# Minibinder mutations against a Paenibacillus GreA/GreB family elongation factor

The target is a GreA/GreB family elongation factor from Paenibacillus.

Target sequence: MNLITAPHLYQQFLQNQMEILASDNIDAYIPPNSKERIELIQLVEDYRNELERLLPLAENELAAVALIGSTLTLTYLHYQTTDTFQIVFPEEDNLGDGRISFLSPAGRRLLFAKQGDIIVIPMPSGSIEVRVETIQIALPISGKAEAQIG

Starting minibinder: MTYEEILEQTKKVSKKLKYTLTPETTEGVIRGIEDYEYVFGLAPTVELFARYVKFHFEENGEKPNQ

Modelled complex:
């Protein structure tokens, strides 16, 4: 017996992100005078285009790519240590709990990553390399915890 | 964290692990912690300091005290 998940939750999730990232909402998280503004706008445009490509695809293909909201287990190759991070919107980050902004140096480089990828993250003193070990994403499930049924 | 805060935490962790810090290990840990903060935007934990102190001691040909 094949269990059929609720694939419309993935599409709703992606559609909501595309709306949040619409070009008329960019200044909510990319300041107009940012020195990296052109690069970050390009990142957001590329991200939105990838979301559009993913919309008609199967759930297993959607879950295989790191998106905003994904939780990744990464191995920092230099130290051979492994940690877990979640990519979030900038207002959702919190120091010390593993939530990193998609605009942070690590977050922006991890978008679109797949399991097994080695991602090079540049920094002022050089670069670091991380290997993506796992990718998971928890979609809002309204049938149990969030449903308010009158 | 400031440079001084990172240095102080590095000394505290190394003392707990019973390592004698060298300039090479100290600089390696400080750079690693600064890189971590920059790349991830997260506050380093005591556990992260311990991992980096151990790694740099071993990389520099040093061994933990017995």
């Amino acid at each position: 017996m094949n269990l059929i998940t609720a694939p419309h939750l993935y599409q709703q999730f992606l559609q909501n992100q595309m709306e949040i990232l619409a070009s008329d909402n960019i200044d909510a998280y990319i300041p107009p005078n940012s020195k990296e503004r052109i690069e970050l706008i390009q990142l957001v445009e590329d991200y939105r285009n990838e979301l559009e490509r993913l919309l008609p695809l199967a759930e297993n293909e959607l879950a295989a790519v790191a998106l905003i909201g994904s939780t990744l287990t990464l191995t920092y190759l230099h130290y051979q240590t492994t940690d877990t991070f979640q990519i979030v919107f900038p207002e959702e980050d919190n120091l010390g709990d593993g939530r990193i902004s998609f605009l942070s140096p690590a977050g922006r480089r991890l978008l679109f990553a797949k399991q097994g990828d080695i991602i090079v993250i540049p920094m002022p003193s050089g670069s670091i390399e991380v290997r993506v070990e796992t990718i998971q994403i928890a979609l809002p499930i309204s049938g149990k915890a969030e449903a308010q049924i009158g | 964290m400031t440079y001084e805060e990172i240095l102080e935490q590095t000394k505290k962790v190394s003392k707990k692990l019973k390592y004698t810090l060298t300039p090479e290990t100290t600089e390696g840990v400080i750079r690693g912690i600064e890189d971590y903060e920059y790349v991830f935007g997260l506050a380093p934990t005591v556990e992260l300091f311990a991992r980096y102190v151990k790694f740099h001691f071993e990389e520099n040909g040093e061994k933990p005290n017995q």

Every structure and outcome here comes from computational prediction, and none is measured in an assay.

## Helix 3 and the target's Tyr79 region

The first variant is R51H/F55R. In the binder's helix 3, Arg51 forms a salt bridge with target Asp83 and touches Thr81, while Phe55 rests against target His78 and Tyr79. The result is a predicted loss against the starting design, which stays the current lead. The variant cannot be placed reliably on the target. Trading an aromatic contact for a charge may hurt, but the pair does not isolate either mutation.

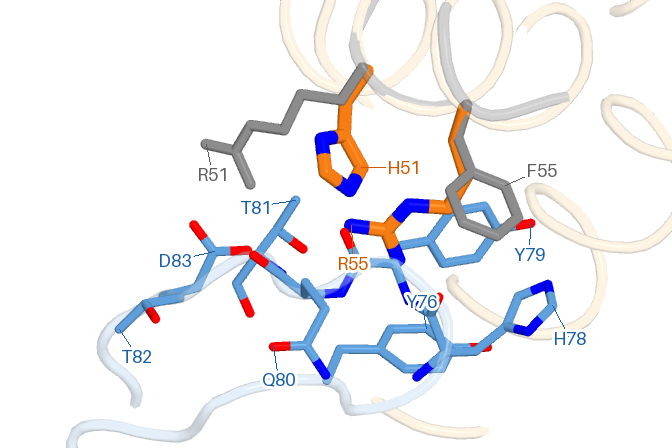
R51H/F55R laid onto the lead's pose near target His78, Tyr79, Thr81 and Asp83, with old side chains gray, new ones orange and target residues blue. The close-ups each come from a single predicted structure, whose polar contacts are dashed; the text follows the consensus of the predictions, so the two can differ.

## Helix 2, the following loop and neighboring helix 3 contacts

F40D/G41F changes Phe40, which ends helix 2 against target Phe85, Ile100 and Ala106, and loop residue Gly41, which grazes target Leu95. This is predicted to impair binding, and no dependable pose emerges. A carboxylate probably suits that hydrophobic patch poorly, and the loop may need glycine's flexibility.

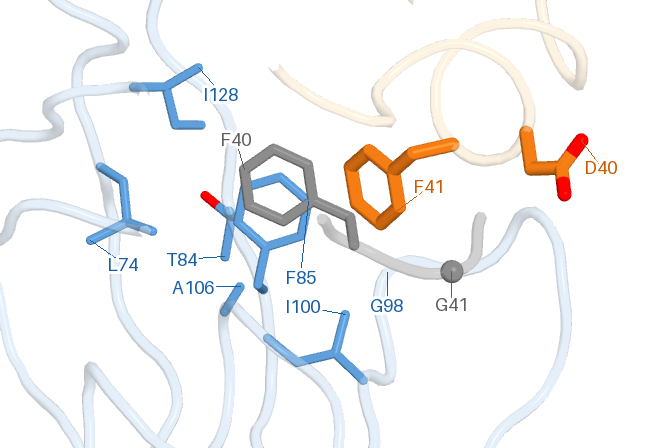
F40D/G41F overlaid on the lead's pose, with target Phe85, Ile100 and Ala106.

F40W/L42F enlarges both Phe40 and the loop's Leu42, which lies against target Phe85, Gly98 and Ile100. Affinity is expected to fall, and the binding mode becomes uncertain. Both replacements are hydrophobic, so crowding on the shared patch is a plausible cause.

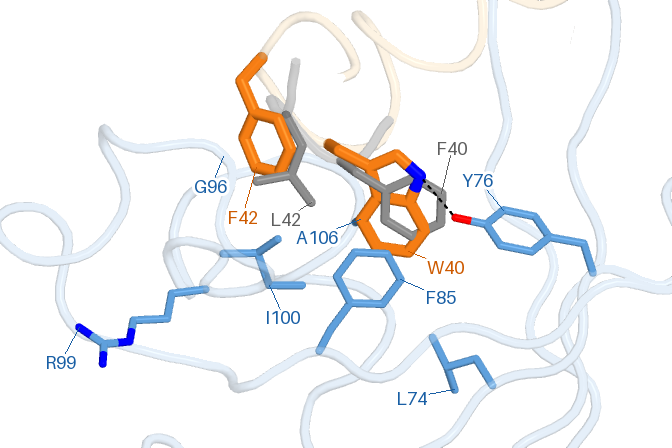
F40W/L42F near target Tyr76, Phe85, Ile100 and Ala106.

Farther back along helix 2 comes D35W/Y38M. Asp35 hydrogen-bonds to target Ser125 and touches Met123, and Tyr38 lies across target Pro105, Met123 and Pro124. A large predicted loss follows, with no trustworthy complex. The pair removes a hydrogen-bonding carboxylate and a ring of the kind that stacks well on prolines, and either could matter.

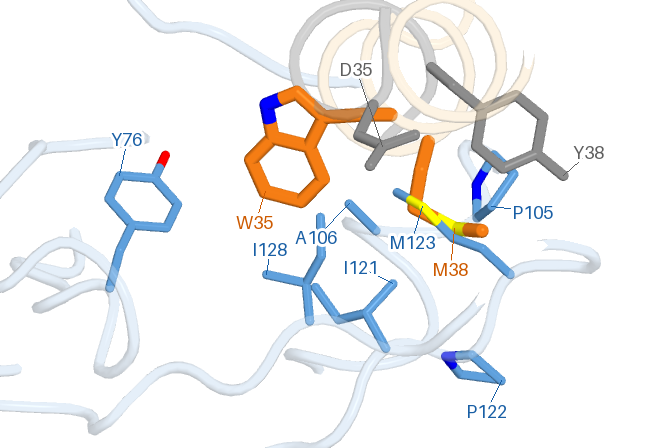
D35W/Y38M beside target Pro105, Ala106 and Met123.

V39P/F55Y alters the ring next to target His78 and Tyr79, along with Val39. That valine makes a backbone-to-backbone hydrogen bond with target Ala106 and contacts Ala106, Ile121, Met123 and Ile128. The variant is predicted to impair binding severely and has no reliable placement. Proline could distort helix 2, though the added hydroxyl at 55 may contribute.

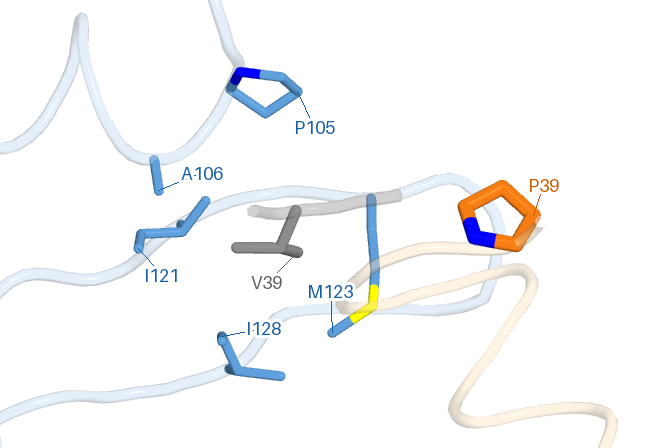
V39P superimposed on the lead's pose, near target Ala106, Ile121, Met123 and Ile128.

F40L on its own replaces the ring that meets target Phe85, Ile100 and Ala106. It is expected to reduce affinity sharply, and the pose is no longer credible. Leucine is still nonpolar, so this patch seems to need phenylalanine's size and flat shape as well as its hydrophobicity.

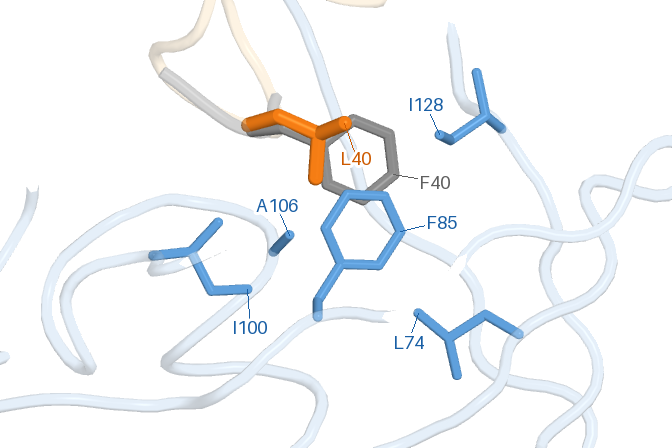
F40L laid onto the lead's pose, facing target Phe85, Ile100 and Ala106.

Y38I/F40D changes Tyr38, over the target's Pro105 and Pro124, together with Phe40 on the Phe85 patch. The predicted loss is large, and the docking is unresolved. Removing Phe40's ring could be enough to explain it, so the role of Ile38 is unclear.

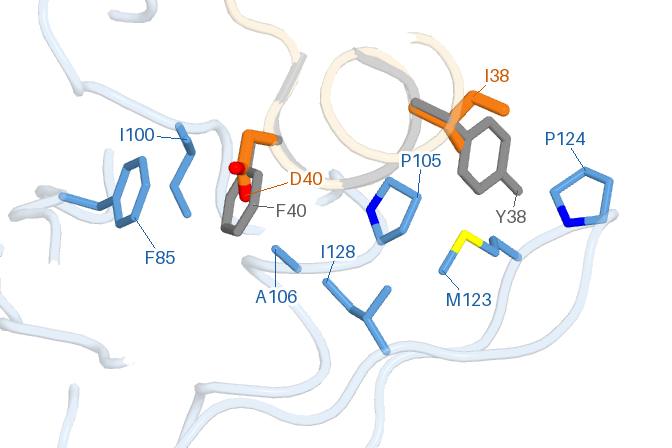
Y38I/F40D overlaid on the lead's pose, with target Phe85, Ile100, Pro105 and Pro124.

In G41Y/H56L, the glycine has only its faint contact with target Leu95, while His56 in helix 3 touches and hydrogen-bonds to target Tyr79. Predicted binding weakens, leaving no convincing pose. Leucine's side chain cannot make that bond, and tyrosine may strain the loop.

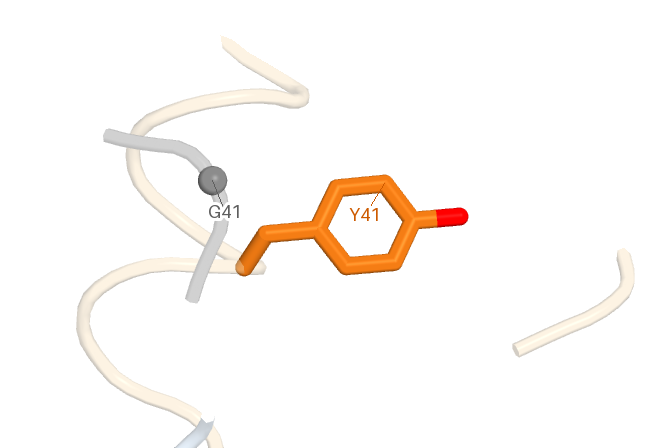
G41Y on the lead's pose, with no target residue close enough to be drawn.

Y52P replaces a helix 3 tyrosine that leans on target Tyr79. It gives a predicted loss and an uncertain complex. Proline lacks the backbone NH that a helix relies on, so damage to helix 3 is a likely cause.

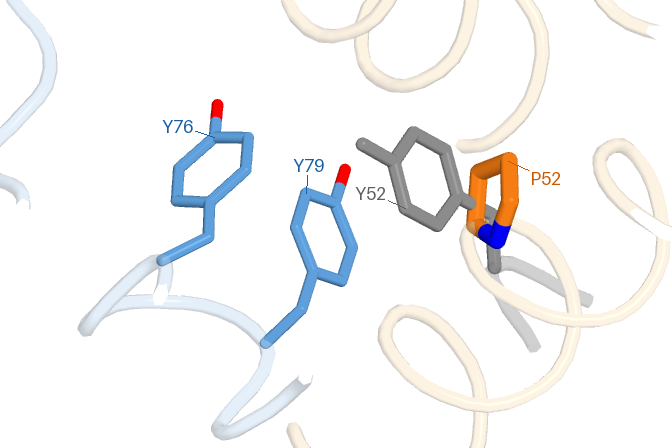
Y52P laid onto the lead's pose, near target Tyr76 and Tyr79.

F40L/E59Q combines the change at the target's Phe85 patch with one at Glu59, a helix 3 residue that just brushes target His78. Expected affinity drops steeply, again without a dependable pose. This resembles F40L alone, so neutralizing Glu59 offers no evident rescue.

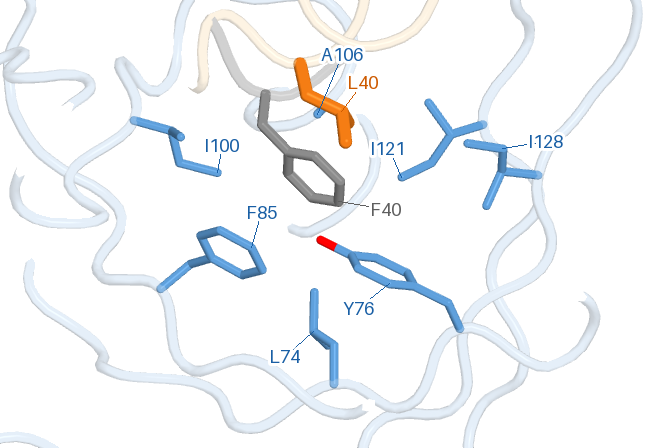
F40L among target Tyr76, Phe85, Ile100 and Ala106.

V39F puts a ring where valine meets target Ala106, Ile121, Met123 and Ile128. It is predicted to impair binding, and the binder's position becomes doubtful. The backbone here comes within hydrogen-bonding distance of the target, which probably leaves little room for a large side chain.

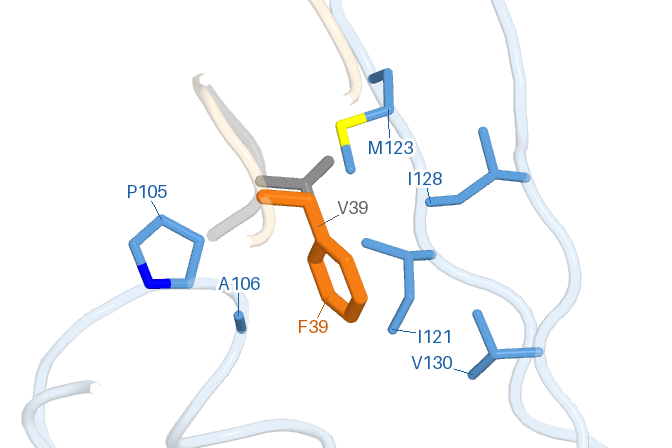
V39F beside target Ala106, Ile121, Met123 and Ile128.

F40Q/R51M changes both the ring on the target's Phe85 patch and the arginine paired with target Asp83. The outcome is a large predicted loss, with no reliable binding mode. A polar amide at 40 could account for it, so this says little about the salt bridge.

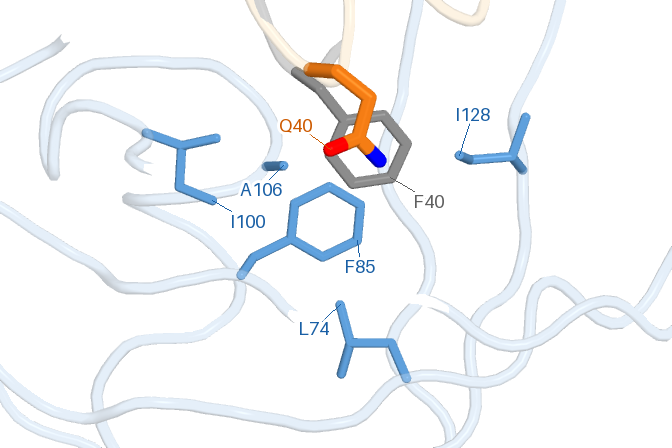
F40Q superimposed on the lead's pose, near target Phe85, Ile100 and Ala106.

D35V/F55L replaces the hydrogen-bond partner of target Ser125 and the ring against target His78 and Tyr79. It is expected to reduce affinity greatly, and no credible pose remains. Valine's side chain cannot hydrogen-bond and leucine offers less flat surface, but their effects cannot be separated.

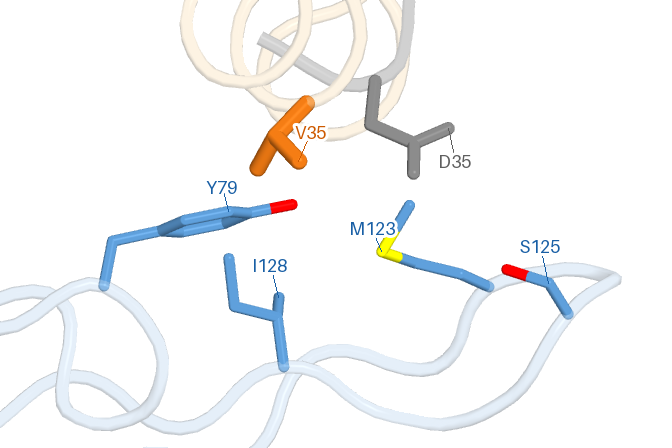
D35V near target Met123, Ser125 and Ile128.

D35E/L42E lengthens the acid at target Ser125 and puts another where Leu42 meets target Phe85, Gly98 and Ile100. This brings a predicted loss and an unsettled pose. Charge beside the hydrophobic patch is a reasonable suspect, although Glu35 could also overshoot its partner.

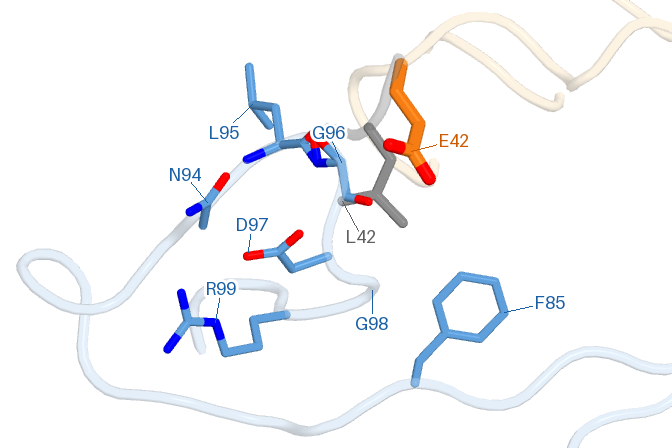
L42E with target Phe85, Asp97, Gly98 and Arg99.

V39A trims the valine that contacts target Ala106, Ile121, Met123 and Ile128. It is predicted to improve binding and becomes the current lead. Ala39 keeps the backbone hydrogen bond to Ala106 and still touches Met123, while the binder's Phe40 now also reaches target Tyr76. A small, helix-friendly residue may let helix 2 settle more comfortably, which fits the losses with phenylalanine and proline here.

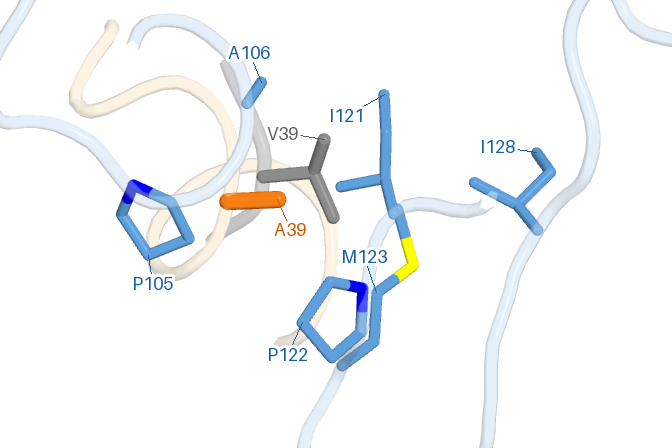
V39A next to target Ala106, Ile121, Met123 and Ile128.

## The target's Tyr76, Tyr79 and Thr81 surface

On the Ala39 background, R51G/Y52M changes Arg51, still salt-bridged to target Asp83, and Tyr52, against target Tyr79. The pair gives a predicted gain and takes over as the current lead. Gly51 only skims Tyr79, while Met52 keeps contact with it. The binder's Tyr36 now touches and hydrogen-bonds to target Tyr76, and its Leu48 meets the same ring, although its Tyr38 loses target Met123.

The salt bridge is therefore dispensable in this setting. The gain may come from a better fit around Tyr76, but neither mutation can take the credit alone.

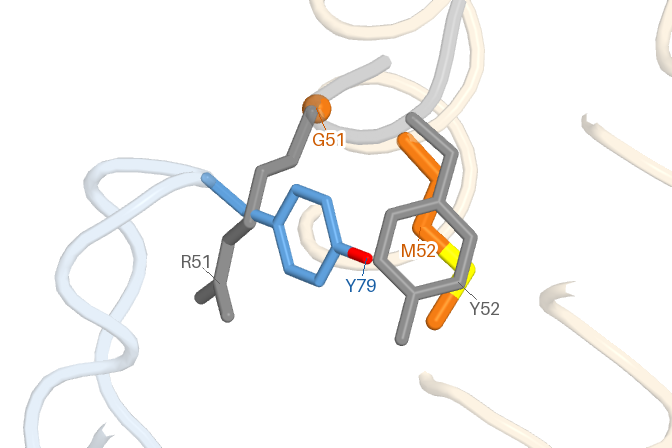
R51G/Y52M near target Tyr79, with the previous binder laid onto the new pose.

L48W enlarges the helix 3 leucine that sits against target Tyr76 and Tyr79. It is expected to reduce affinity, so Leu48 stays. Trp48 keeps both tyrosine contacts and reaches target Ile128. The binder's Thr45 also gains a hydrogen bond to target Asp83, and its Asp35 makes added contact with target Ser125. These contacts do not explain the loss, though the bulky indole may strain the fit.

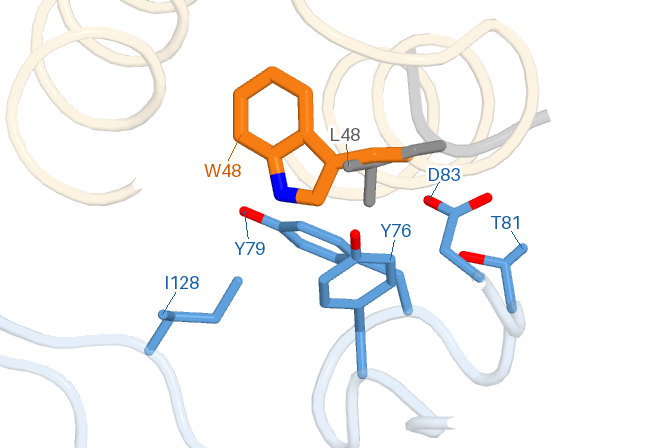
L48W among target Tyr76, Tyr79 and Ile128.

L42I/G51H changes Leu42, against target Phe85, Gly98 and Ile100, and Gly51, at the fringe of target Tyr79. The variant is predicted to improve binding and becomes the current lead. Ile42 keeps Phe85 and Ile100 but lets go of Gly98. His51 lies against target Tyr79 and Thr81 and hydrogen-bonds to the Tyr79 backbone, and the binder's Glu47 gains a hydrogen bond to Thr81.

Histidine plausibly fills the space that glycine leaves, though Ile42 may help too. His51 also appears in the predicted loss of R51H/F55R, which suggests that Arg55 or the earlier background is responsible there.

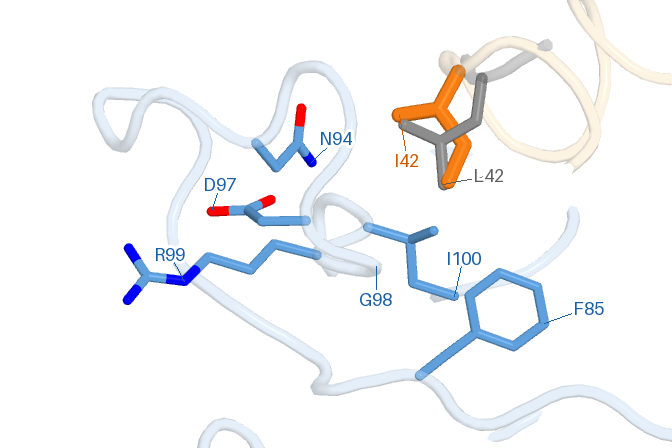
L42I beside target Phe85, Gly98 and Ile100.

## The whole interface

The best design overall carries V39A/L42I/R51H/Y52M relative to the start. It shows a large predicted gain over the starting design, and its interface is modelled with confidence.

Final sequence: MTYEEILEQTKKVSKKLKYTLTPETTEGVIRGIEDYEYAFGIAPTVELFAHMVKFHFEENGEKPNQ

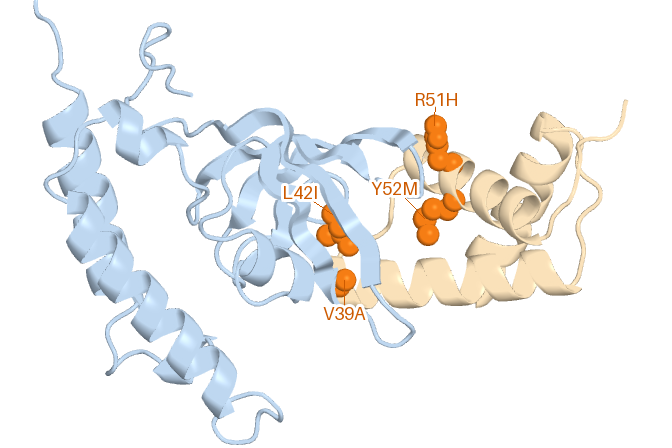
The final complex, with the target pale blue, the binder pale orange and side chains that differ from the start as orange spheres.

## What this target wants from a binder

The predictions favor phenylalanine at binder position 40, against target Tyr76, Phe85, Ile100, Ala106 and Ile121. Every variant that replaces it is a predicted loss, even the mild change to leucine. Beside it, they favor alanine at 39, where the backbone bonds to target Ala106, and an aliphatic residue such as isoleucine at 42.

Along helix 2, the best design keeps Asp35 bonded to target Ser125, Tyr36 bonded to target Tyr76, and Tyr38 over target Pro105 and Pro124. In helix 3, Leu48, His51, Met52 and Phe55 gather around target Tyr79, while Glu47 bonds to target Thr81. No salt bridge to target Asp83 appears necessary. Support for Asp35, Tyr38, Phe55 and the choices at 42, 51 and 52 comes from paired mutations, and Tyr36 and Glu47 are never varied, so these preferences are less certain.

The predictions disfavor large aromatics at 39 and 48 and proline in either contact helix. More tentatively, they also argue against acidic residues at 40 or 42 and bulky replacements for Gly41.